Scientist: What surface of the target does this binder cover?

Colleague: An exposed strand edge and the neighbouring helices of a BFN domain-containing protein from Nitrospirota. The minibinder, 68 residues long, pairs its third strand with that edge and lays its first helix alongside. Nothing here is measured: all structures and outcomes come from computational prediction.

Scientist: The target sequence is MWVQMYVNTILFDSRNSSYIVVLRDESGKKILPIWIGAAEGNSIALAMSNVKPARPLTHDLITGIFDRLEVEVSRVVVSDLIESTFYASLYLLHNNKEFHIDSRPSDAIAVAIRTGAPIFVEEEVLAKQDSSTIDSWMKNLGEGGSSGGGGPEYNA

The binder starts as MEIEERLEWDGDTVTVIIPKDDRRALARVAVAIAENYWDRGINIVEISIEDEVGDDGEPRYRIRAVRR

The two are predicted to dock like this:
Amino acid sequence: MWVQMYVNTILFDSRNSSYIVVLRDESGKKILPIWIGAAEGNSIALAMSNVKPARPLTHDLITGIFDRLEVEVSRVVVSDLIESTFYASLYLLHNNKEFHIDSRPSDAIAVAIRTGAPIFVEEEVLAKQDSSTIDSWMKNLGEGGSSGGGGPEYNA
Amino acid sequence: MEIEERLEWDGDTVTVIIPKDDRRALARVAVAIAENYWDRGINIVEISIEDEVGDDGEPRYRIRAVRR
């Protein structure tokens, strides 16, 4: 079962090139922090600020391709959490057919913000998050302070 | 003491200190910071995390956040 969620806040630590996107449901009772890579986190932050860089970022290129080919992003789903790695799917509509593409949550969220597509999270992911998310954070702080947003497999 | 009660605000800057070995406090701090800035209309936040040693000799994180 899916819970619709919204990007609440992006937290970034510029010294460690670490980003955390915080998702929240409409009620505010369900919250999911996701540790993400620096490039993807910066992309999300720029989109949230309505800042247009001089040249398109990767996510601008992706949404530009979708727009040019008349592909609609119907939704994004954060679908699983396996061994501290979040998995997502990007759902697309083209010529009255639906497709989905495996994606990192960071990329899926970056596309969702740009396209206005709703973001969903599987309830099972919310149920799993407490220990896995904490483990990813602690590992990243202990190992990845200087590793350029390297934390766990959030970039995958 | 609740994480929200340990947030020390100075204008739009917040500071909190947590034990280094309290993994759940770190996650709760991130959420608490995000929610409190959201309540202020701020959704992009820079954080810094510094090691320190408390007066009792225990290792701690000092977490500071500011609006972007």
């Amino acid at each position: 079962m899916w819970v619709q969620m919204y990007v609440n806040t992006i937290l970034f630590d510029s010294r460690n090139s670490s980003y955390i996107v915080v998702l929240r449901d409409e009620s505010g009772k369900k919250i999911l922090p996701i540790w993400i890579g620096a490039a993807e986190g910066n992309s999300i932050a720029l989109a949230m600020s309505n800042v247009k860089p001089a040249r398109p970022l990767t996510h601008d290129l992706i949404t530009g391709i979708f727009d040019r080919l008349e592909v609609e992003v119907s939704r994004v789903v954060v679908s699983d959490l396996i061994e501290s790695t979040f998995y997502a799917s990007l759902y697309l509509l083209h010529n009255n057919k639906e497709f989905h593409i495996d994606s990192r949550p960071s990329d899926a969220i970056a596309v969702a913000i740009r396209t206005g597509a709703p973001i969903f999270v599987e309830e099972e992911v919310l149920a799993k998050q407490d220990s896995s998310t904490i483990d990813s954070w602690m590992k990243n702080l202990g190992e990845g302070g200087s590793s350029g947003g390297g934390g766990p497999e959030y970039n995958a | 003491m609740e994480i929200e009660e340990r947030l020390e605000w100075d204008g739009d800057t917040v500071t909190v200190i947590i034990p280094k070995d309290d993994r759940r406090a770190l996650a709760r701090v991130a959420v608490a910071i995000a929610e409190n800035y959201w309540d202020r209309g701020i959704n992009i936040v820079e954080i810094s995390i510094e090691d320190e040693v408390g007066d009792d000799g225990e290792p701690r994180y000092r977490i500071r956040a500011v609006r972007r």

Each step is compared with the best design so far, the parent sequence. Is changing the binder's Ile44 to Gln, in strand 3, predicted to give a stronger binder, a weaker one, or no change?

Colleague: A much stronger one, as predicted. Isoleucine packs against the target's Ile10, Ala45 and Met48. Glutamine gives up Met48 but hydrogen-bonds to the target's Ser49 and Ala45 backbone, so its amide probably satisfies polar groups that isoleucine cannot. This becomes the parent sequence.

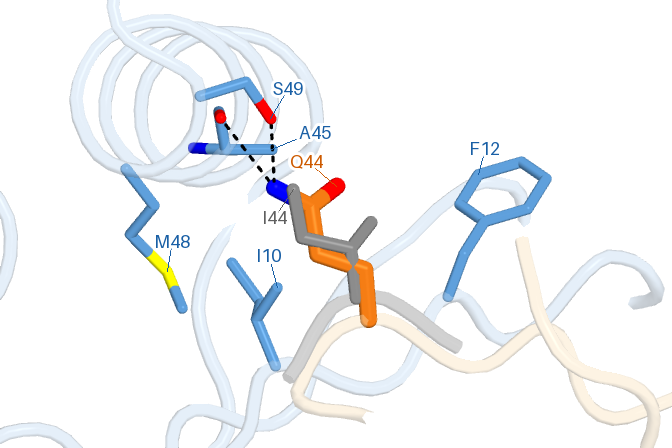
Ile44 to Gln near the target's Ala45, Met48 and Ser49, with the old side chain gray, the new one orange and target residues blue. These views use one predicted model apiece and draw its polar contacts as dashes; the text goes by what most predictions agree on, which may be fewer bonds.

Scientist: Gain, loss or no change from Ala34 to Trp, in helix 1?

Colleague: A large predicted loss. Alanine sits against the target's Thr9 and Val22, with a backbone hydrogen bond to Thr9. With tryptophan there is no reliable binding arrangement, probably because the ring lacks room.

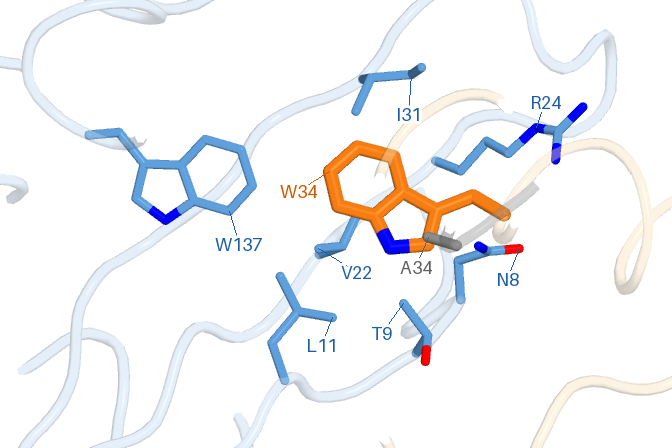
Ala34 to Trp by the target's Thr9, Leu11 and Val22.

Scientist: What do Ala34 to Val, Glu35 to Val and Ile47 to Thr do to binding?

Colleague: They are predicted to impair it severely, leaving the binder's placement uncertain. Valine may crowd position 34, while threonine offers less nonpolar surface where Ile47 meets the target's Trp137. Their effects can't be separated.

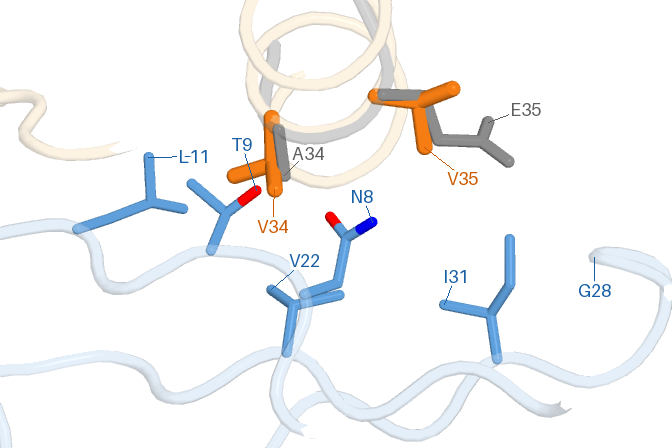
Ala34 to Val and Glu35 to Val, overlaid on the parent pose near the target's Thr9 and Ile31.

Scientist: How would you classify Lys20 to Gly, in a loop?

Colleague: As a much weaker binder, by prediction. Lysine only grazes the target's Met138, too little to explain that. The binder's Ile47 and Ile49 also lose the target's Trp137, so glycine's flexibility may unsettle the fold.

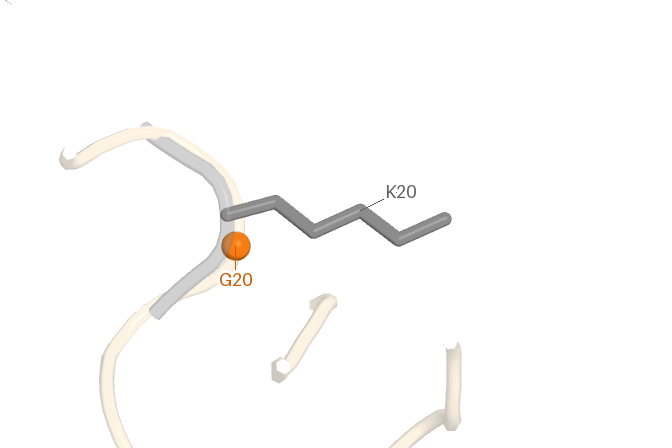
Lys20 to Gly, with the old binder overlaid on the new pose.

Scientist: Gain, loss or neither from Arg23 to Glu, Val45 to Ile and Arg68 to Thr?

Colleague: A heavy predicted loss, with no dependable pose. Arg23, in helix 1, forms a salt bridge with the target's Asp135, which glutamate would repel. The other changes may also disturb contacts with the target's Leu11 and Phe12.

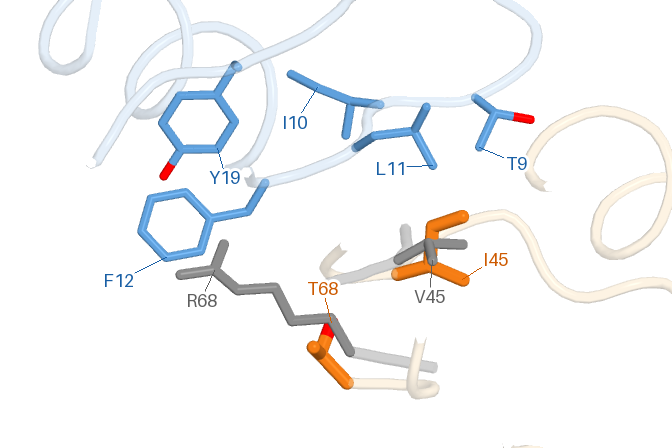
Val45 to Ile and Arg68 to Thr, overlaid on the parent pose by the target's Leu11 and Phe12.

Scientist: Explain the effect of Glu35 to Ser, Glu46 to Thr and Ser48 to Tyr.

Colleague: They impair predicted binding. Tyrosine packs on the target's Ser14, but the shorter residues at 35 and 46 hardly reach the target's Ile31 and Phe12, and the binder's Ile47 loses the target's Trp137. The losses apparently outweigh the gain.

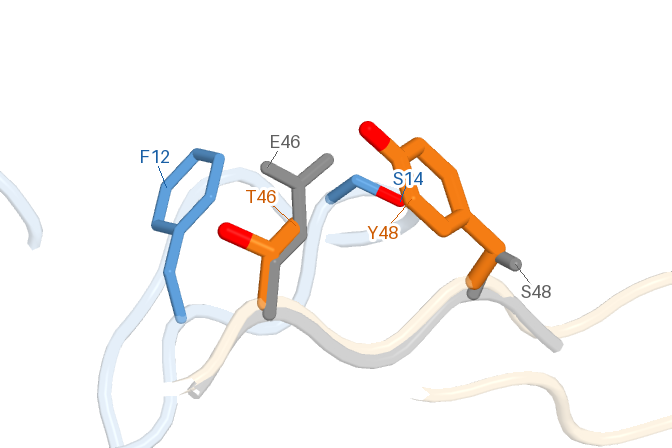
Glu46 to Thr and Ser48 to Tyr beside the target's Phe12 and Ser14.

Scientist: Stronger, weaker or unchanged with Ala27 to Glu, Glu35 to Asp and Ile47 to Tyr?

Colleague: Far weaker, in the prediction. Asp35 gains a salt bridge with the target's Arg24, but Glu27 puts negative charge near the target's Asp130. Tyr47 reaches the target's Leu11 and Ile20 while losing Trp137 and the backbone bonds to Ser14. Repulsion and poorer strand pairing could both contribute.

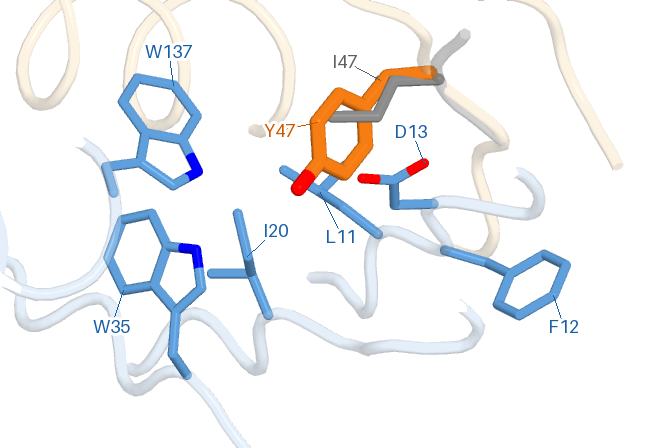
Ile47 to Tyr among the target's Leu11, Phe12, Ile20 and Trp137.

Scientist: Is there a gain or loss from Ala30 to Pro, Asn43 to Lys and Ile49 to Tyr?

Colleague: Essentially no predicted change, so the parent sequence stays. Pro30 adds packing on the target's Ile20 and Trp35. Tyr49 retains the target's Trp137 and Leu141 and adds hydrogen bonds to its Asp13 and Asn16. However, position 43 loses the target's Met48, and the binder's Asp51 loses its salt bridge to the target's Arg15. These effects may cancel.

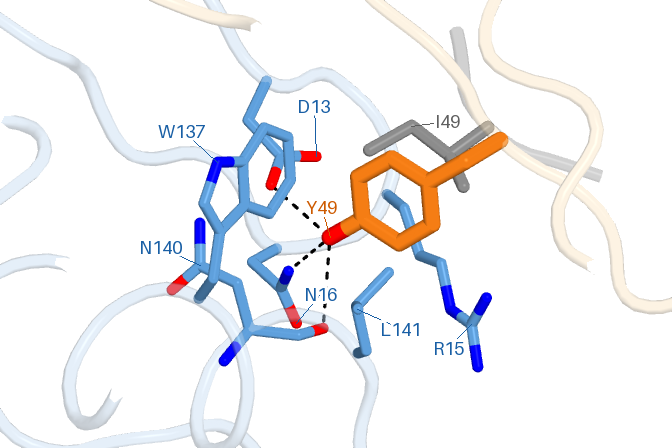
Ile49 to Tyr near the target's Asp13, Asn16, Trp137 and Leu141.

Scientist: What does Arg23 to Pro do?

Colleague: It impairs binding, as modelled. Proline still packs on the target's Ile134 and Met138 but cannot form the salt bridge to Asp135, which suggests the charge matters.

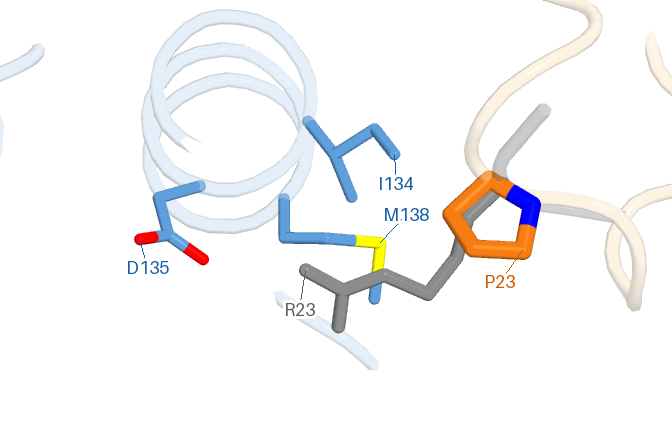
Arg23 to Pro by the target's Ile134, Asp135 and Met138.

Scientist: Where does Ile49 to Asn fall: stronger, weaker or unchanged?

Colleague: Much weaker by prediction, without a trustworthy pose. Isoleucine, in strand 3, covers the target's Trp137 and Leu141, and a small polar amide probably suits that greasy patch poorly.

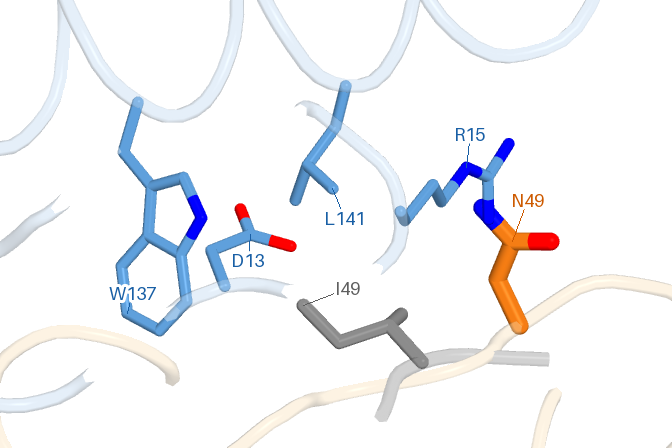
Ile49 to Asn, overlaid on the parent pose near the target's Trp137 and Leu141.

Scientist: Gain, loss or no change from Lys20 to Glu, Leu26 to Gln and Ala34 to Ile?

Colleague: A large computed loss, and the placement becomes uncertain. Leu26, in helix 1, lies against the target's Trp137, Met138 and Leu141, where a polar group looks costly. Position 34 also grows, so no single change can be blamed.

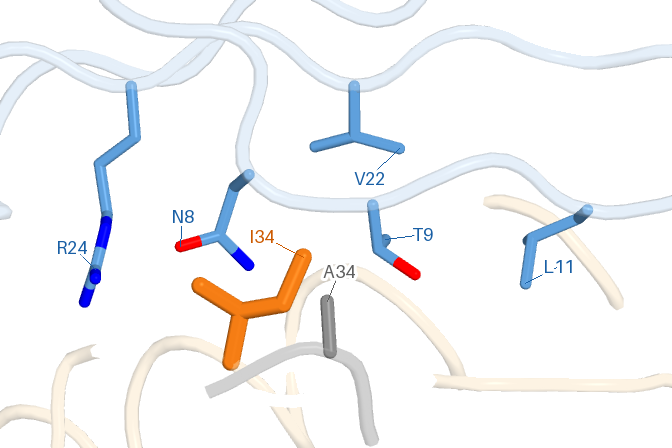
Ala34 to Ile near the target's Thr9, Leu11 and Val22.

Scientist: How does Glu46 to His, in strand 3, affect binding?

Colleague: It is expected to impair it. Histidine keeps the target's Phe12 but loses Ser14, while the binder's Ile47 and Arg68 lose the target's Trp137 and Phe12, respectively. The ring may disturb how the strand seats.

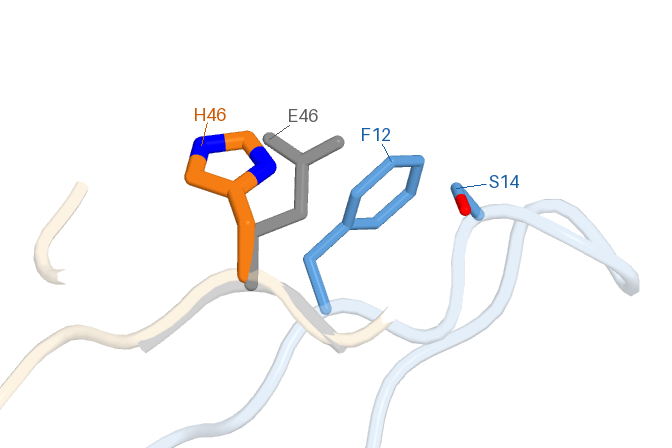
Glu46 to His beside the target's Phe12 and Ser14.

Scientist: How would you sort Ala27 to Val, Ile47 to Leu and Tyr61 to Phe?

Colleague: As a stronger binder, by prediction. Val27 stays on the target's Ile134. Leu47 trades the target's Asp13 for Leu11 and preserves strand pairing. Phe61, in strand 4, adds the target's Met138 to its Leu141 contact. Better nonpolar packing is the likely reason, though no change is isolated. All three enter the parent sequence.

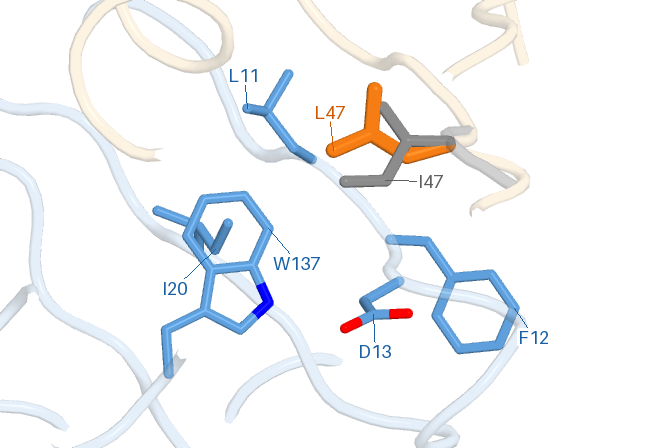
Ile47 to Leu among the target's Leu11, Phe12 and Trp137.

Scientist: Gain, loss or neither from Trp38 to Phe, in helix 1?

Colleague: A large predicted loss, with no settled pose. Tryptophan spans the target's Asn8 and Arg24, and the smaller ring may cover too little of them in this parent sequence.

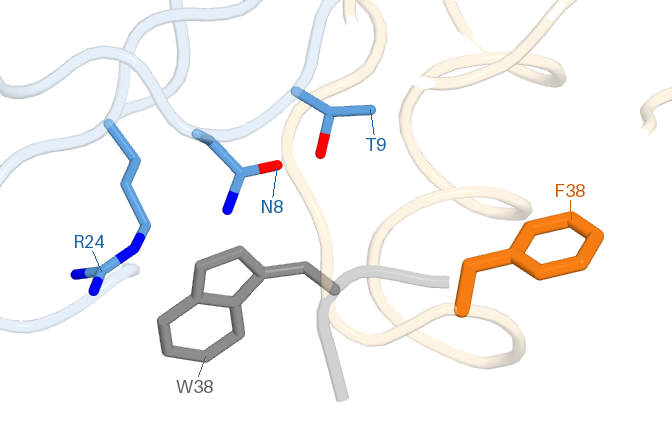
Trp38 to Phe, overlaid on the parent pose by the target's Asn8 and Arg24.

Scientist: What do Glu35 to His, Glu46 to Val and Arg68 to Trp do?

Colleague: They sharply impair predicted binding. His35 loses the target's Ile31, Val46 only brushes its Phe12, and Trp68 leaves Phe12 for the target's Tyr19 and Ala45. Uncovering Phe12 may be part of the cost.

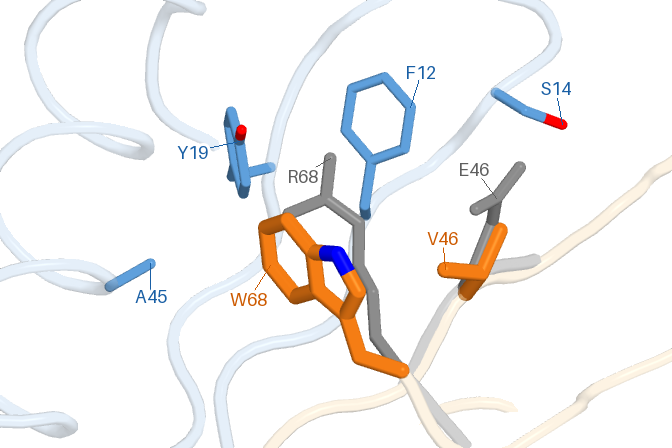
Arg68 to Trp and Glu46 to Val near the target's Phe12, Tyr19 and Ala45.

Scientist: Stronger, weaker or unchanged with Ala34 to Trp in the current parent sequence?

Colleague: Again predicted to be much weaker, with no reliable pose. Alanine now touches the target's Leu11 as well as Thr9 and Val22, consistent with a tight space.

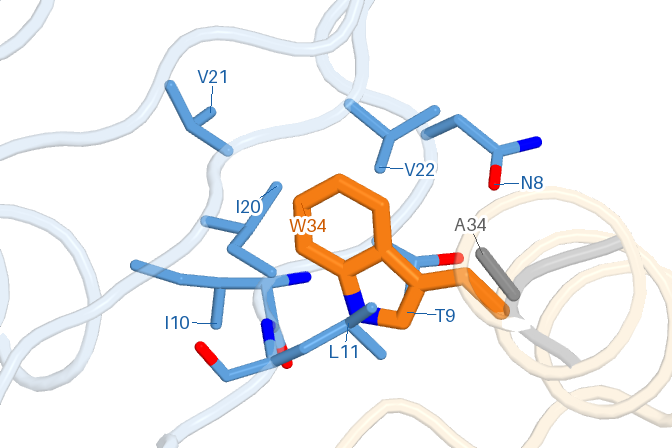
Ala34 to Trp, overlaid on the parent pose by the target's Thr9, Leu11 and Val22.

Scientist: Do Gln44 to Ile, Glu46 to Asp and Phe61 to Tyr bring a gain or a loss?

Colleague: A large predicted loss. Ile44 regains the target's Met48 but forfeits both hydrogen bonds, which fits the first step. Asp46 scarcely reaches the target's Phe12, Tyr61 leaves its Met138 and Leu141, and the binder's Arg23 loses its salt bridge. Any of these could contribute.

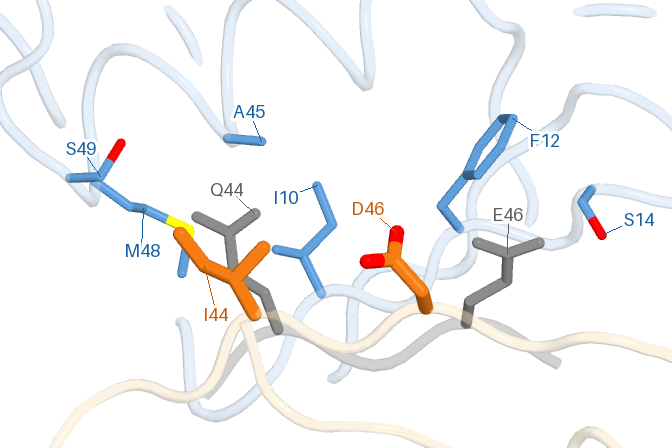
Gln44 to Ile and Glu46 to Asp near the target's Phe12, Ala45 and Ser49.

Scientist: Explain what Ile49 to Gln does.

Colleague: It greatly impairs modelled binding, leaving no convincing pose. Like asparagine, glutamine offers an amide to the target's Trp137 and Leu141. Tyrosine was tolerated alongside other changes, perhaps because its ring still supplies nonpolar surface.

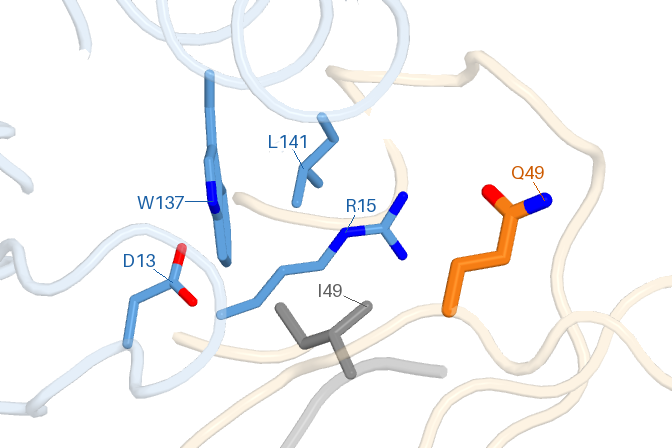
Ile49 to Gln, overlaid on the parent pose near the target's Trp137 and Leu141.

Scientist: Which category fits Ala30 to Val, Glu35 to Leu and Trp38 to Phe?

Colleague: A stronger predicted binder, and all three are kept. Val30 stays on the target's Trp137, Leu35 moves from the target's Ile31 to Arg24, and Phe38 retains only its Asn8. Phe38 alone did badly, so leucine may take over covering Arg24, though the contacts don't establish that.

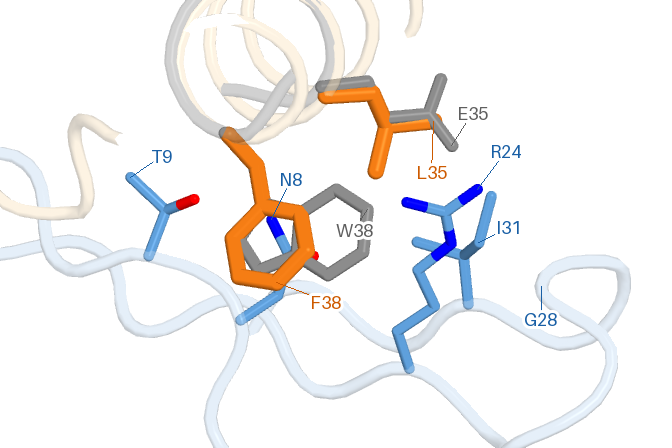
Trp38 to Phe and Glu35 to Leu by the target's Asn8, Arg24 and Ile31.

Scientist: Which design is best overall?

Colleague: That one, predicted to bind far better than the start, with a confidently modelled interface. Its sequence is MEIEERLEWDGDTVTVIIPKDDRRALVRVVVAIALNYFDRGINQVELSIEDEVGDDGEPRFRIRAVRR

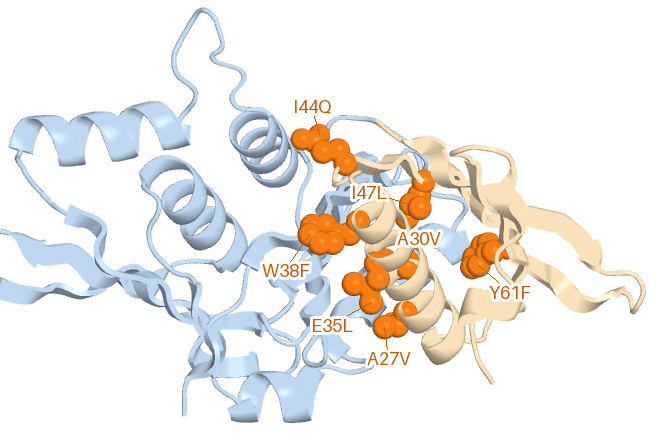
The final complex, with the target pale blue, the binder pale orange and side chains that differ from the start as orange spheres.

Scientist: What does this target want from a binder?

Colleague: The predictions favor backbone pairing from binder positions 43, 45 and 47 to the target's Ile10, Phe12 and Ser14. They favor nonpolar side chains at binder positions 26, 27, 30, 49 and 61 against the target's helix bearing Ile134, Trp137, Met138 and Leu141, with leucine at 47 on its Leu11.

Polar groups belong where they have partners: the binder's Gln44 with the target's Ser49 and Ala45 backbone, and the binder's Arg23 with the target's Asp135. Elsewhere in the binder, the predictions favor keeping Lys20, Glu46 and a small Ala34, and using Phe38 only together with Val30 and Leu35. They disfavor bulk at 34, amides at 49, glycine at 20 and, less certainly, negative charge at 23 or 27.